# Antibody Fv design against a Nocardia recombinase domain

The target is a resolvase/invertase-type recombinase catalytic domain-containing protein from Nocardia: MTFLALGYLRTDVSRQQREWDEARIRSLARRLGYDLADTIACDADDPVQVQRLMETVHELDVEAVIVPTADHFDEHTVPAELIKVTDVITVAPEQTFARWSTGALPRHD

Starting Fv, with heavy and light chains each numbered sequentially: VH: EVQLEESGPELVRPGTSVKISCKASGYKFTWLRIGWVKQRPGHGFEWIGDINPNDGETTNNEKFRGKAILTADTSSSTAYMQLSSLTSEDSAVYFCARLGGSSMRLDYWGQGTSVTVSS VL: DIVLTQAAFSNPVTLGASASISCRSSKSLLDSRGRNLLYWYLQKPGQSPQLLIYQASKRFSGAPDRFSGSGSGTDFTLRISRVEAEDVGVYYCAQNLELPLTFGGGTKLEIK

Structure prediction before any mutation:
Amino acid sequence: MTFLALGYLRTDVSRQQREWDEARIRSLARRLGYDLADTIACDADDPVQVQRLMETVHELDVEAVIVPTADHFDEHTVPAELIKVTDVITVAPEQTFARWSTGALPRHD
Amino acid sequence: EVQLEESGPELVRPGTSVKISCKASGYKFTWLRIGWVKQRPGHGFEWIGDINPNDGETTNNEKFRGKAILTADTSSSTAYMQLSSLTSEDSAVYFCARLGGSSMRLDYWGQGTSVTVSS
Amino acid sequence: DIVLTQAAFSNPVTLGASASISCRSSKSLLDSRGRNLLYWYLQKPGQSPQLLIYQASKRFSGAPDRFSGSGSGTDFTLRISRVEAEDVGVYYCAQNLELPLTFGGGTKLEIK
């Protein structure tokens, strides 16, 4: 049984480490048992970064969004509106921000 | 609008092979798996397997090991299923379907490809 | 393999009445996240299946709101309120908790 995930990063936060951040997202998705559809990259000038992400999450009914760190969101905080519609997983530190649904992400050790 | 369009009906002889295509549109082809299902009268539906078009990774029903080979061509947004060593038991309607969402449900289906194996 | 059991025919119903279709699983369909990985499909005559209900009770996009799903674990029900002529066809349950993905034998909806 496999669940769908999306990666997300901001290019102005990853900077020269973008390829590494994409690789970390893929590696974590595989380890946790997700099919990773793609990693969405946004720049600092995109005024609707999280809104666009939420639209894709809705269209595909995504189980989780995977990001390198919370620094990829405004105020270095995972947005509450995003958690309402999908789980969010940070790579470093590895944390899961579960949505209000009864589903929990697969445990992984 | 998500659409899966399968290739037309096949009338083939025993012992031969057939390749069925499933062209996807209306979404990003590499993002979601394509599954294949067999339907025969009186036998219901049998899941054959599915493929991740991004890397070609497959999940296969053991009952169809050696019978069905799944491939995908990202440049044409087309998934394929090849059936080999055909017998009358392979005569069926074959559907492709997209595995969508967090629970990997078969959400959108092709119209079906009828395969008739006749001597 | 998980076996899904359905009666081959529903109790006949008049147009506008309610119908219920049952599916019994040989094993609980609850995943580790508490979701019931059971799906309902309708195959109308001469057509491919269409997804109506996923995760036992969630209505898929485009499915009429007169379709509802209930149940948990091993026993599941699809309910159709105010049956219409276009609802005629065969209803299948399916599971994706374990490989291989399996389907019930189908229940034909009969209108009297």
């Amino acid at each position: 049984m496999t669940f769908l995930a999306l990666g997300y990063l901001r290019t102005d936060v990853s900077r020269q480490q973008r390829e590494w951040d994409e690789a970390r997202i893929r590696s974590l998705a595989r380890r946790l048992g997700y099919d990773l559809a793609d990693t969405i990259a946004c720049d600092a000038d995109d005024p609707v970064q999280v809104q666009r992400l939420m639209e894709t999450v809705h269209e595909l009914d995504v189980e989780a969004v995977i990001v390198p760190t919370a620094d990829h969101f405004d105020e270095h905080t995972v947005p509450a509106e995003l958690i309402k519609v999908t789980d969010v997983i940070t790579v470093a530190p590895e944390q899961t921000f579960a949505r209000w649904s009864t589903g929990a992400l697969p445990r992984h050790d | 609008e998500v659409q899966l369009e399968e290739s037309g009906p096949e009338l083939v002889r025993p012992g031969t092979s057939v390749k069925i295509s499933c062209k996807a549109s209306g979404y990003k082809f590499t993002w979601l798996r394509i599954g294949w299902v067999k339907q025969r009268p009186g036998h219901g539906f049998e899941w054959i397997g599915d493929i991740n078009p991004n890397d070609g990774e497959t999940t296969n029903n053991e009952k169809f090991r050696g019978k069905a080979i799944l491939t995908a061509d990202t440049s044409s947004s087309t998934a394929y299923m090849q059936l080999s060593s055909l017998t009358s038991e392979d005569s069926a309607v074959y559907f492709c379907a997209r595995l969508g969402g967090s629970s990997m449900r078969l959400d959108y289906w092709g119209q079906g490809t009828s395969v008739t194996v006749s001597s | 393999d998980i076996v899904l059991t359905q009666a081959a025919f529903s109790n006949p119903v008049t147009l506008g009445a309610s119908a219920s279709i049952s599916c019994r699983s040989s094993k609980s369909l609850l995943d580790s996240r508490g979701r019931n990985l059971l799906y309902w499909y309708l195959q109308k005559p001469g057509q491919s299946p269409q997804l109506l209900i996923y995760q036992a009770s969630k209505r898929f996009s485009g499915a009429p709101d007169r379709f509802s799903g209930s149940g948990s674990g091993t026993d599941f029900t699809l309910r159709i309120s105010r049956v219409e002529a276009e609802d005629v066809g065969v209803y299948y349950c399916a599971q994706n908790l374990e490989l291989p993905l399996t389907f019930g034998g189908g229940t034909k909806l009969e209108i009297k």

All structures and changes in binding here come from prediction, not measurement.

Mutant 1. Light Asp31 to His, in CDR-L1, is predicted to strengthen binding. Asp only grazes target Phe3, whereas His packs against it, and a ring probably suits this aromatic neighbor better than a carboxylate. Light Asn96 also gains contact with target Met1, while heavy Met104 loses its packing on target Thr2. This becomes the best design so far.

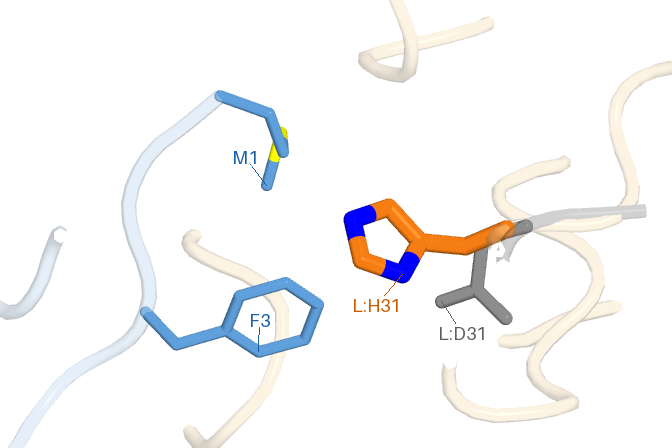
Light Asp31 to His beside target Met1 and Phe3, with the old side chain gray, the new one orange and target residues blue. Throughout, dashed lines are the polar contacts of just the one model drawn; some don't hold up in repeat predictions, and the text doesn't count them.

Mutant 2. With light Arg33 to Tyr, Leu37 to Phe and Asn96 to Ser, predicted affinity rises. Arg33 lies against target Phe3 and Tyr34 and forms a salt bridge with Glu63; Tyr instead hydrogen-bonds to target Asp87 and packs on Asp87, Arg99 and Ser101. Phe37 adds target Phe3 to Leu's contact with Met1, while Ser96 largely withdraws from Met1. The rings may cover this surface better, though no edit is tested alone. All three are carried forward.

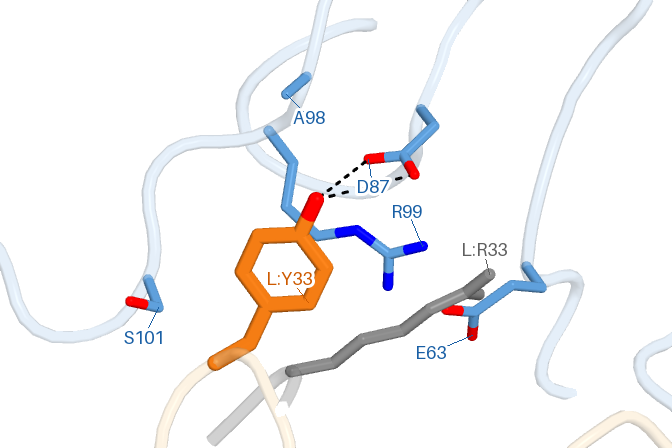
Light Arg33 to Tyr with target Glu63, Asp87, Ala98, Arg99 and Ser101, the old binder laid onto the new pose.

Mutant 3. Light Leu97 to Ile, in CDR-L3, is computed to be unfavorable. Leu packs on target Met1, which Ile hardly reaches, and light Tyr33 loses packing on target Asp87 and Ser101. The two side chains are similarly hydrophobic, so shape is the likely cause. Leu stays.

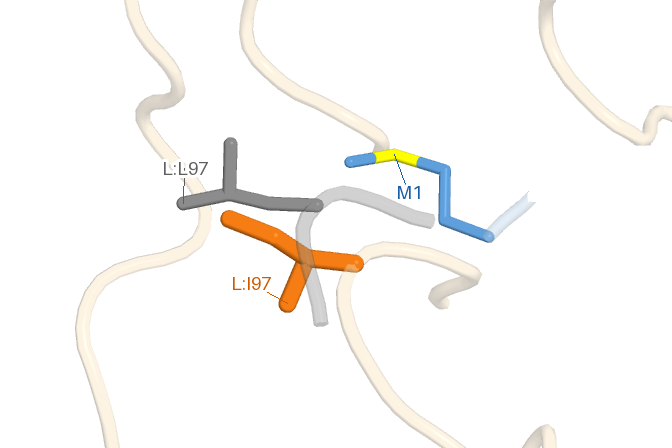
Light Leu97 to Ile beside target Met1.

Mutant 4. Heavy Leu32 to Ala and Met104 to Lys are combined with light Arg35 to Glu and Leu97 to Asp, and predicted binding is much weaker. No reliable pose emerges. In the best design so far, the heavy and light leucines pack on target Leu4 and Met1 respectively, and light Arg35 pairs with target Glu63. Trimming hydrophobic contacts and facing an acid with another acid could both hurt. The edits are dropped.

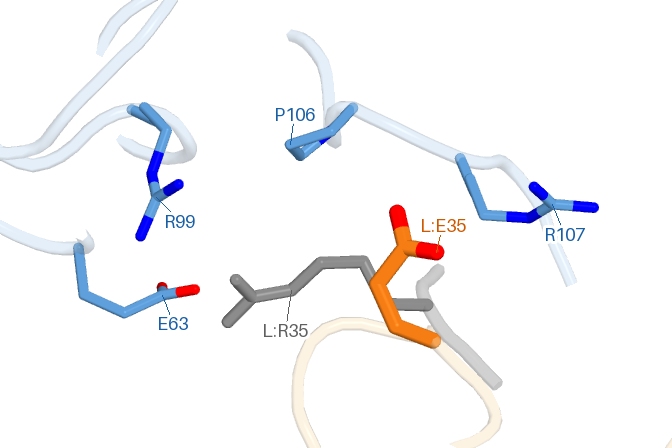
Light Arg35 to Glu with target Glu63, Arg99, Pro106 and Arg107.

Mutant 5. With heavy Trp31 to Tyr, heavy Met104 to Arg and light Leu97 to Ile, predicted affinity falls sharply. Trp31 packs on target Ala37, Asp38, Ile40 and Leu60, while Met104 only brushes Met1 and Thr2; the new contacts are unknown because the pose is uncertain. Ile97 is unfavorable alone and may contribute here. None is kept.

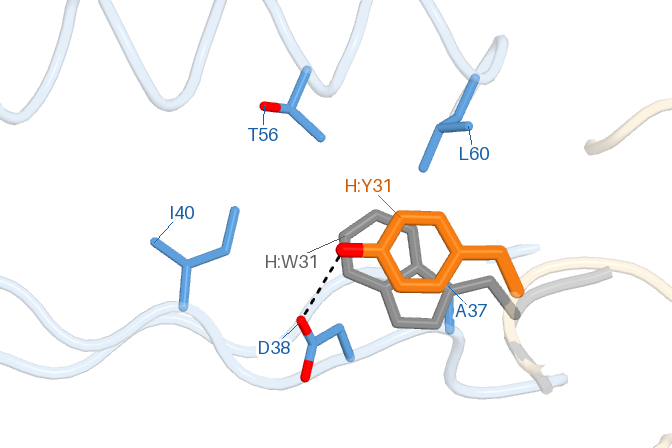
Heavy Trp31 to Tyr with target Ala37, Asp38, Ile40, Thr56 and Leu60.

Mutant 6. Light Ser96 to Val is predicted to weaken binding. Val packs on target Met1, which Ser scarcely meets, and heavy Trp31 gains contact with target Thr56. These added contacts do not explain the loss. Ser stays.

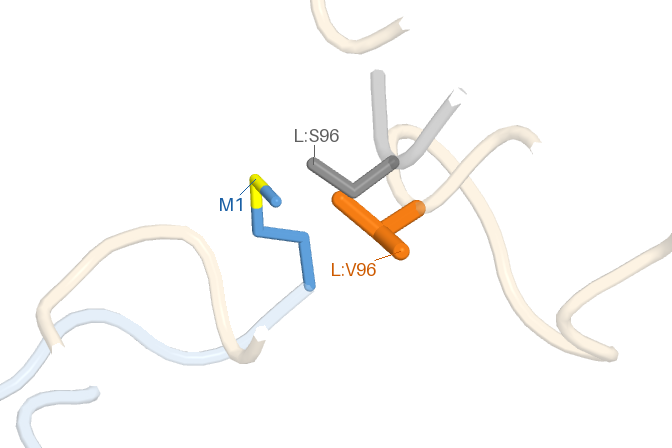
Light Ser96 to Val beside target Met1.

Mutant 7. The mutant carrying heavy Leu32 to Phe, heavy Ser102 to Trp and light Ser32 to Asp is predicted to bind far more weakly. It has no dependable pose. Heavy Ser102, in CDR-H3, sits against target Phe3 and shares a backbone hydrogen bond with Asp61, so Trp may not fit. Phe could also crowd target Leu4, and Asp introduces negative charge near target Glu63. All are discarded.

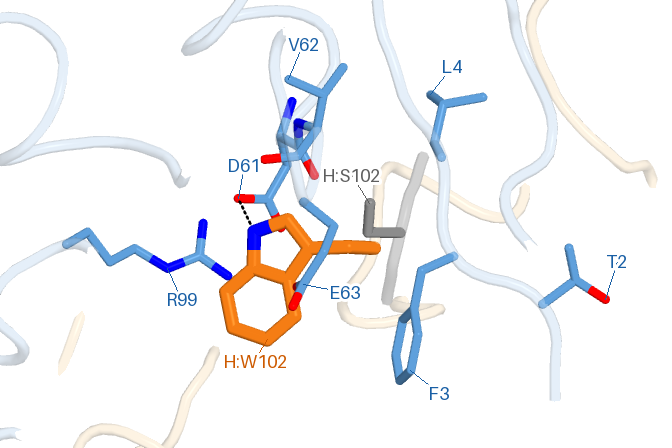
Heavy Ser102 to Trp with target residues including Phe3, Leu4, Asp61 and Glu63.

Mutant 8. Heavy Gly100 to Phe and Gly101 to Lys, together with light Tyr33 to Asp and Leu97 to Ser, are computed to be strongly unfavorable. The antibody cannot be placed with confidence. Both glycines skim target Leu60, perhaps leaving little room for side chains. Asp33 would replace a hydrogen-bond donor to target Asp87 with a like charge, and Ser97 removes a hydrophobic partner of target Met1. The set is dropped.

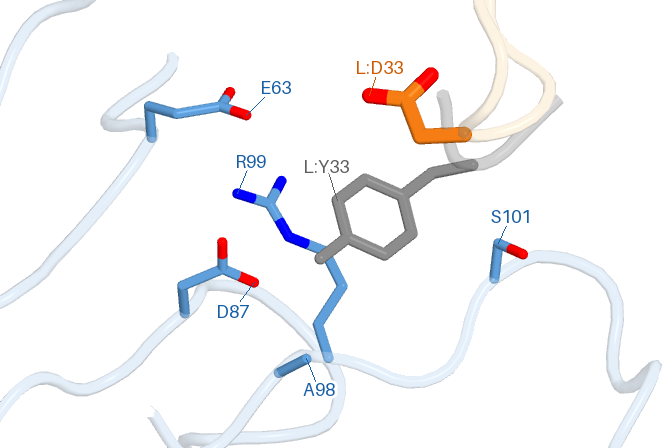
Light Tyr33 to Asp with target Glu63, Asp87, Ala98, Arg99 and Ser101, the mutant laid onto the earlier pose.

Mutant 9. For heavy Leu106 to Tyr, predicted binding is much weaker. Neither side chain makes lasting contact with the target, so the contacts offer no explanation; an effect on the shape of CDR-H3 is possible. Leu is retained.

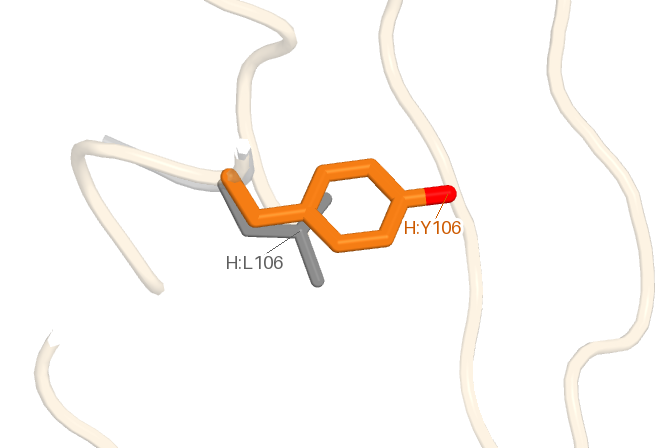
Heavy Leu106 to Tyr, with no target residue close enough to draw.

Mutant 10. Heavy Ser102 to Arg makes predicted affinity fall steeply. Ser lies against target Phe3 with its backbone bonded to Asp61, whereas Arg yields no reliable pose. Although target Asp61 and Glu63 might seem to invite a positive charge, the site probably needs a small residue. Ser is retained.

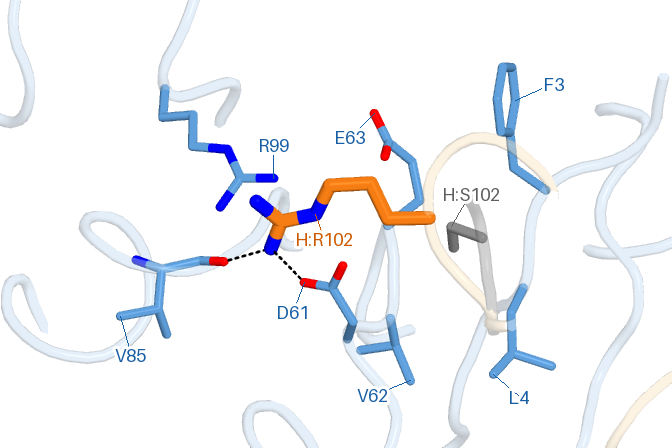
Heavy Ser102 to Arg with target residues including Phe3, Asp61, Glu63 and Arg99.

Mutant 11. Light His31 to Asn, Tyr33 to Lys, Phe37 to Leu and Leu99 to Tyr are together predicted to weaken binding greatly. The pose shifts. Lys33 trades Tyr's hydrogen bond and packing for salt bridges to target Glu63 and Asp87, and Tyr99 packs on target Met1, but Leu37 loses Phe's hold on Met1 and Phe3. The new charge pairs apparently cannot make up for the lost aromatic packing. None is kept.

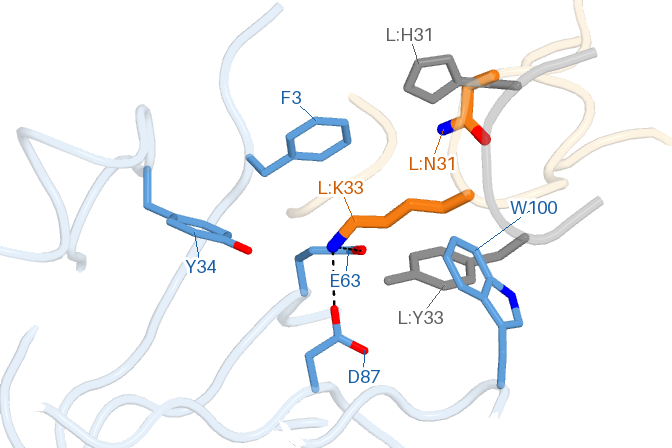
Light Tyr33 to Lys and His31 to Asn with target Phe3, Tyr34, Glu63, Asp87 and Trp100, the old binder laid onto the new pose.

Mutant 12. With heavy Gly100 to Ser, light Tyr33 to Ala and light Leu99 to Ile, the antibody is predicted to bind much more weakly. Ala33 gives up Tyr's contacts with target Asp87, Arg99 and Ser101, plausibly the main cost. Ser100 only brushes target Leu60 and Asp61, Ile99 makes no stable contact, and heavy Leu32 moves from target Leu4 to Leu60. The edits are discarded.

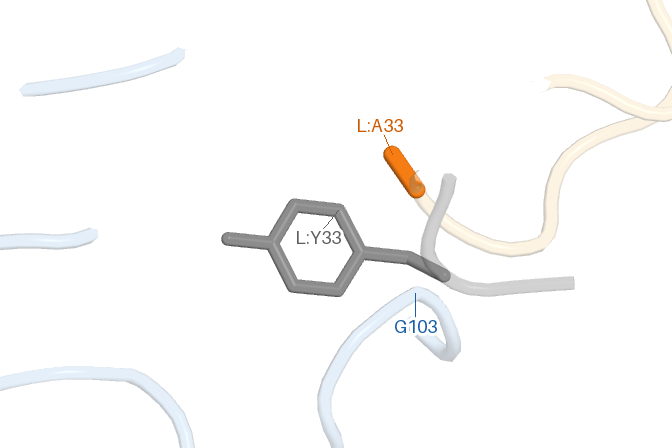
Light Tyr33 to Ala near target Gly103, the old binder laid onto the new pose.

Mutant 13. Heavy Trp31 to Val, Arg33 to Asn, Gly101 to Val and Ser102 to Tyr are computed to be unfavorable as a group. The antibody adopts a different pose: both valines pack around target Arg52, and Tyr102 takes over the Asp38, Ile40 and Leu60 patch from Trp31. This apparently fails to compensate for losing Arg33's salt bridge to target Asp35 and Ser102's backbone bond to Asp61. The best design so far is unchanged.

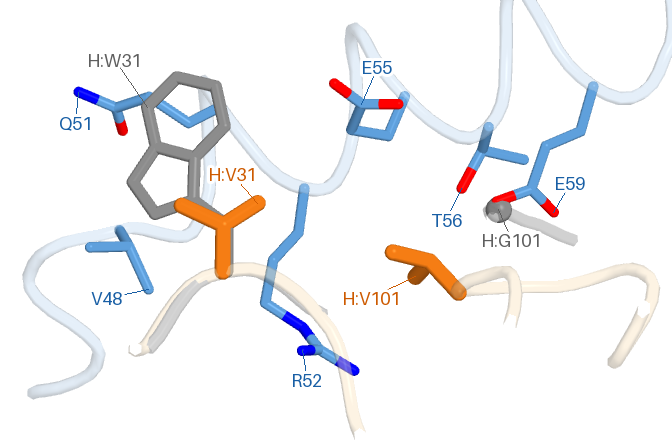
Heavy Trp31 to Val and Gly101 to Val with target residues including Val48, Arg52, Glu55 and Glu59, the old binder laid onto the new pose.

Mutant 14. After heavy Ser102 to Asn, Ser103 to Thr and Arg105 to Ser, predicted affinity falls a long way. No convincing pose remains. Both original serines hydrogen-bond to target Asp61, while Arg105 only grazes target Glu59. Even modest added bulk may disrupt this close fit, though losing the positive charge could also matter. All three are dropped.

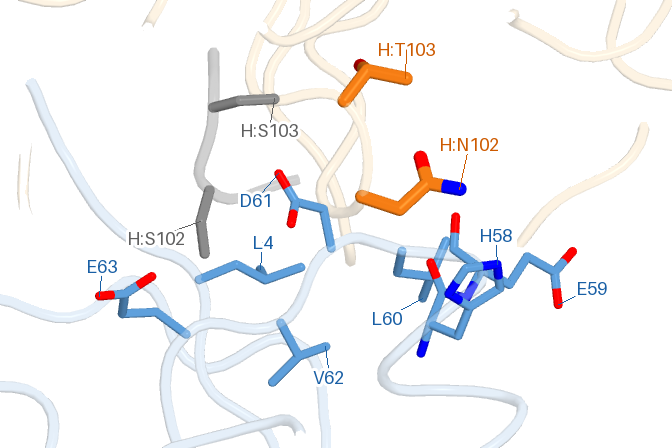
Heavy Ser102 to Asn and Ser103 to Thr with target Leu4 and His58 through Glu63, the mutant laid onto the earlier pose.

Mutant 15. Heavy Asn52 to Lys and Met104 to His are joined by light Arg35 to Asn and Ser96 to Met, and predicted binding is weaker. In a shifted pose, Lys52 in CDR-H2 gains a salt bridge to target Asp35, while His104 and Met96 make little or no contact. Asn35 loses the salt bridge to target Glu63, and light Tyr33 leaves target Asp87 and Arg99, losses that seem to outweigh the gain. None is kept.

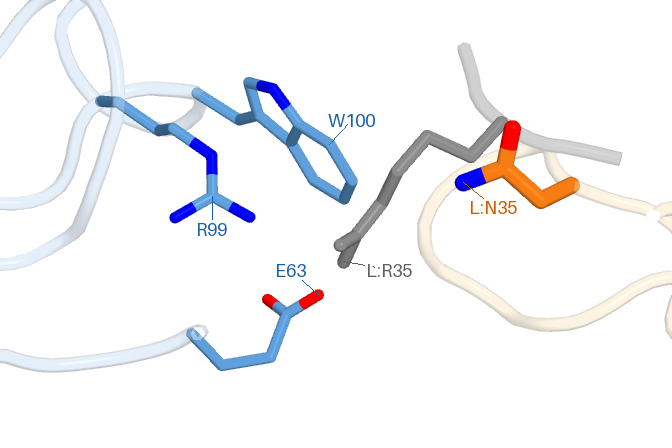
Light Arg35 to Asn with target Glu63, Arg99 and Trp100.

Mutant 16. Light Arg35 to Tyr is computed to be highly unfavorable. Tyr removes a like charge near target Arg99 but forfeits the salt bridge to Glu63. Light Tyr33 again leaves target Asp87 and Arg99 for Phe3, suggesting that Arg35 also helps position CDR-L1. Arg stays.

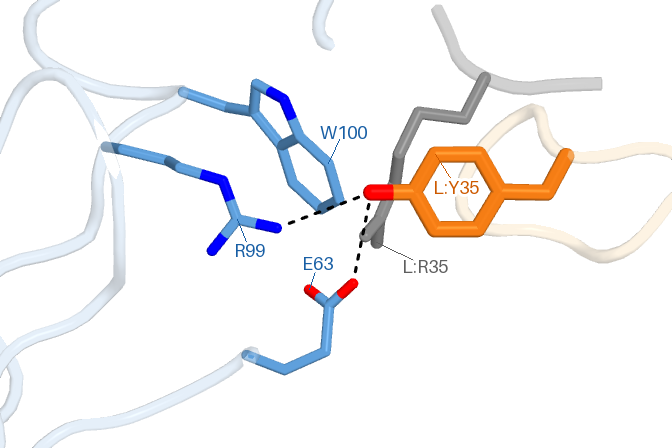
Light Arg35 to Tyr with target Glu63, Arg99 and Trp100.

Mutant 17. With heavy Trp31 to Tyr and Met104 to Arg, plus light Ser32 to Asn and Leu99 to Ser, the antibody is predicted to bind more tightly. Tyr31 keeps Trp's packing on target Ala37, Asp38 and Leu60 and its hydrogen bond to Asp38, losing Ile40. Unlike Met, Arg104 hydrogen-bonds to target Asp61 and the backbone of His58, and its charge probably suits this acidic stretch. Heavy Asn52 gains a hydrogen bond to target Asp35, while both edited light residues remain peripheral. Mutant 5 shares the heavy edits, so their effect evidently depends on the accompanying light edits. All four are carried forward.

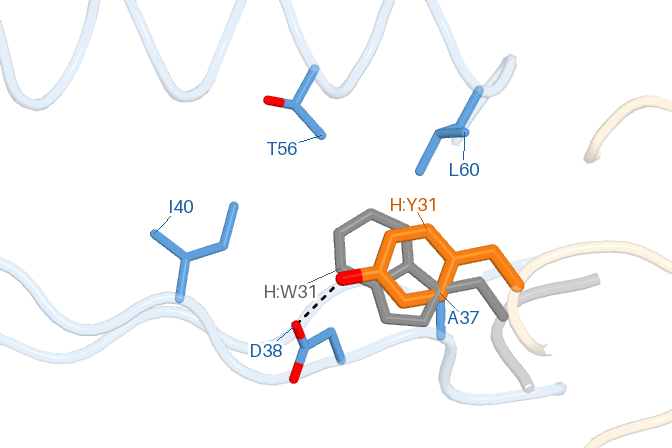
Heavy Trp31 to Tyr with target Ala37, Asp38, Ile40, Thr56 and Leu60.

The best design overall combines the edits of mutants 1, 2 and 17, and has a confidently modelled interface and much stronger predicted binding than the start: VH: EVQLEESGPELVRPGTSVKISCKASGYKFTYLRIGWVKQRPGHGFEWIGDINPNDGETTNNEKFRGKAILTADTSSSTAYMQLSSLTSEDSAVYFCARLGGSSRRLDYWGQGTSVTVSS VL: DIVLTQAAFSNPVTLGASASISCRSSKSLLHNYGRNFLYWYLQKPGQSPQLLIYQASKRFSGAPDRFSGSGSGTDFTLRISRVEAEDVGVYYCAQSLESPLTFGGGTKLEIK

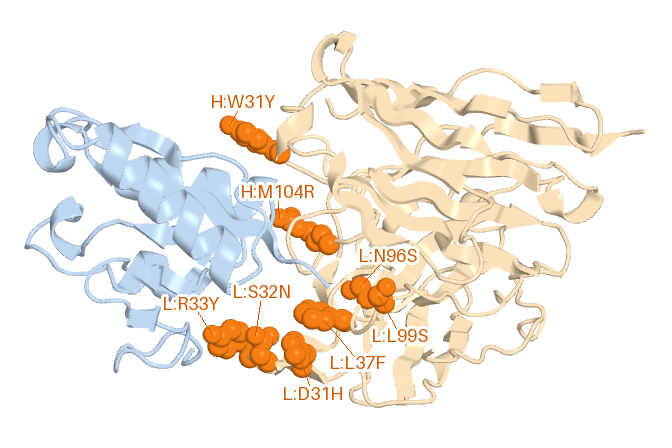
The final complex, with the target pale blue, the binder pale orange and side chains that differ from the start as orange spheres.

For this target, the predictions favor a CDR-H3 that lies close to target Leu60, Asp61 and Glu63, with small residues at heavy 100 to 103, especially Ser102. Arg at heavy 104 adds hydrogen bonds there, given a compatible light chain. Heavy 31 suits an aromatic hydrogen-bond donor against target Ala37, Asp38 and Leu60, while heavy Arg33 and Asn52 engage target Asp35.

On the light chain, they favor Arg35 opposite target Glu63, Tyr33 reaching Asp87 and Arg99, and His31, Phe37 and Leu97 around target Met1 and Phe3. They argue against bulk at heavy 102, removing the charge at light 35, branched replacements such as Val at light 96 or Ile at light 97, and Tyr at heavy 106. Extra salt bridges bring no predicted gain in mutants that also give up the CDR-L1 contacts.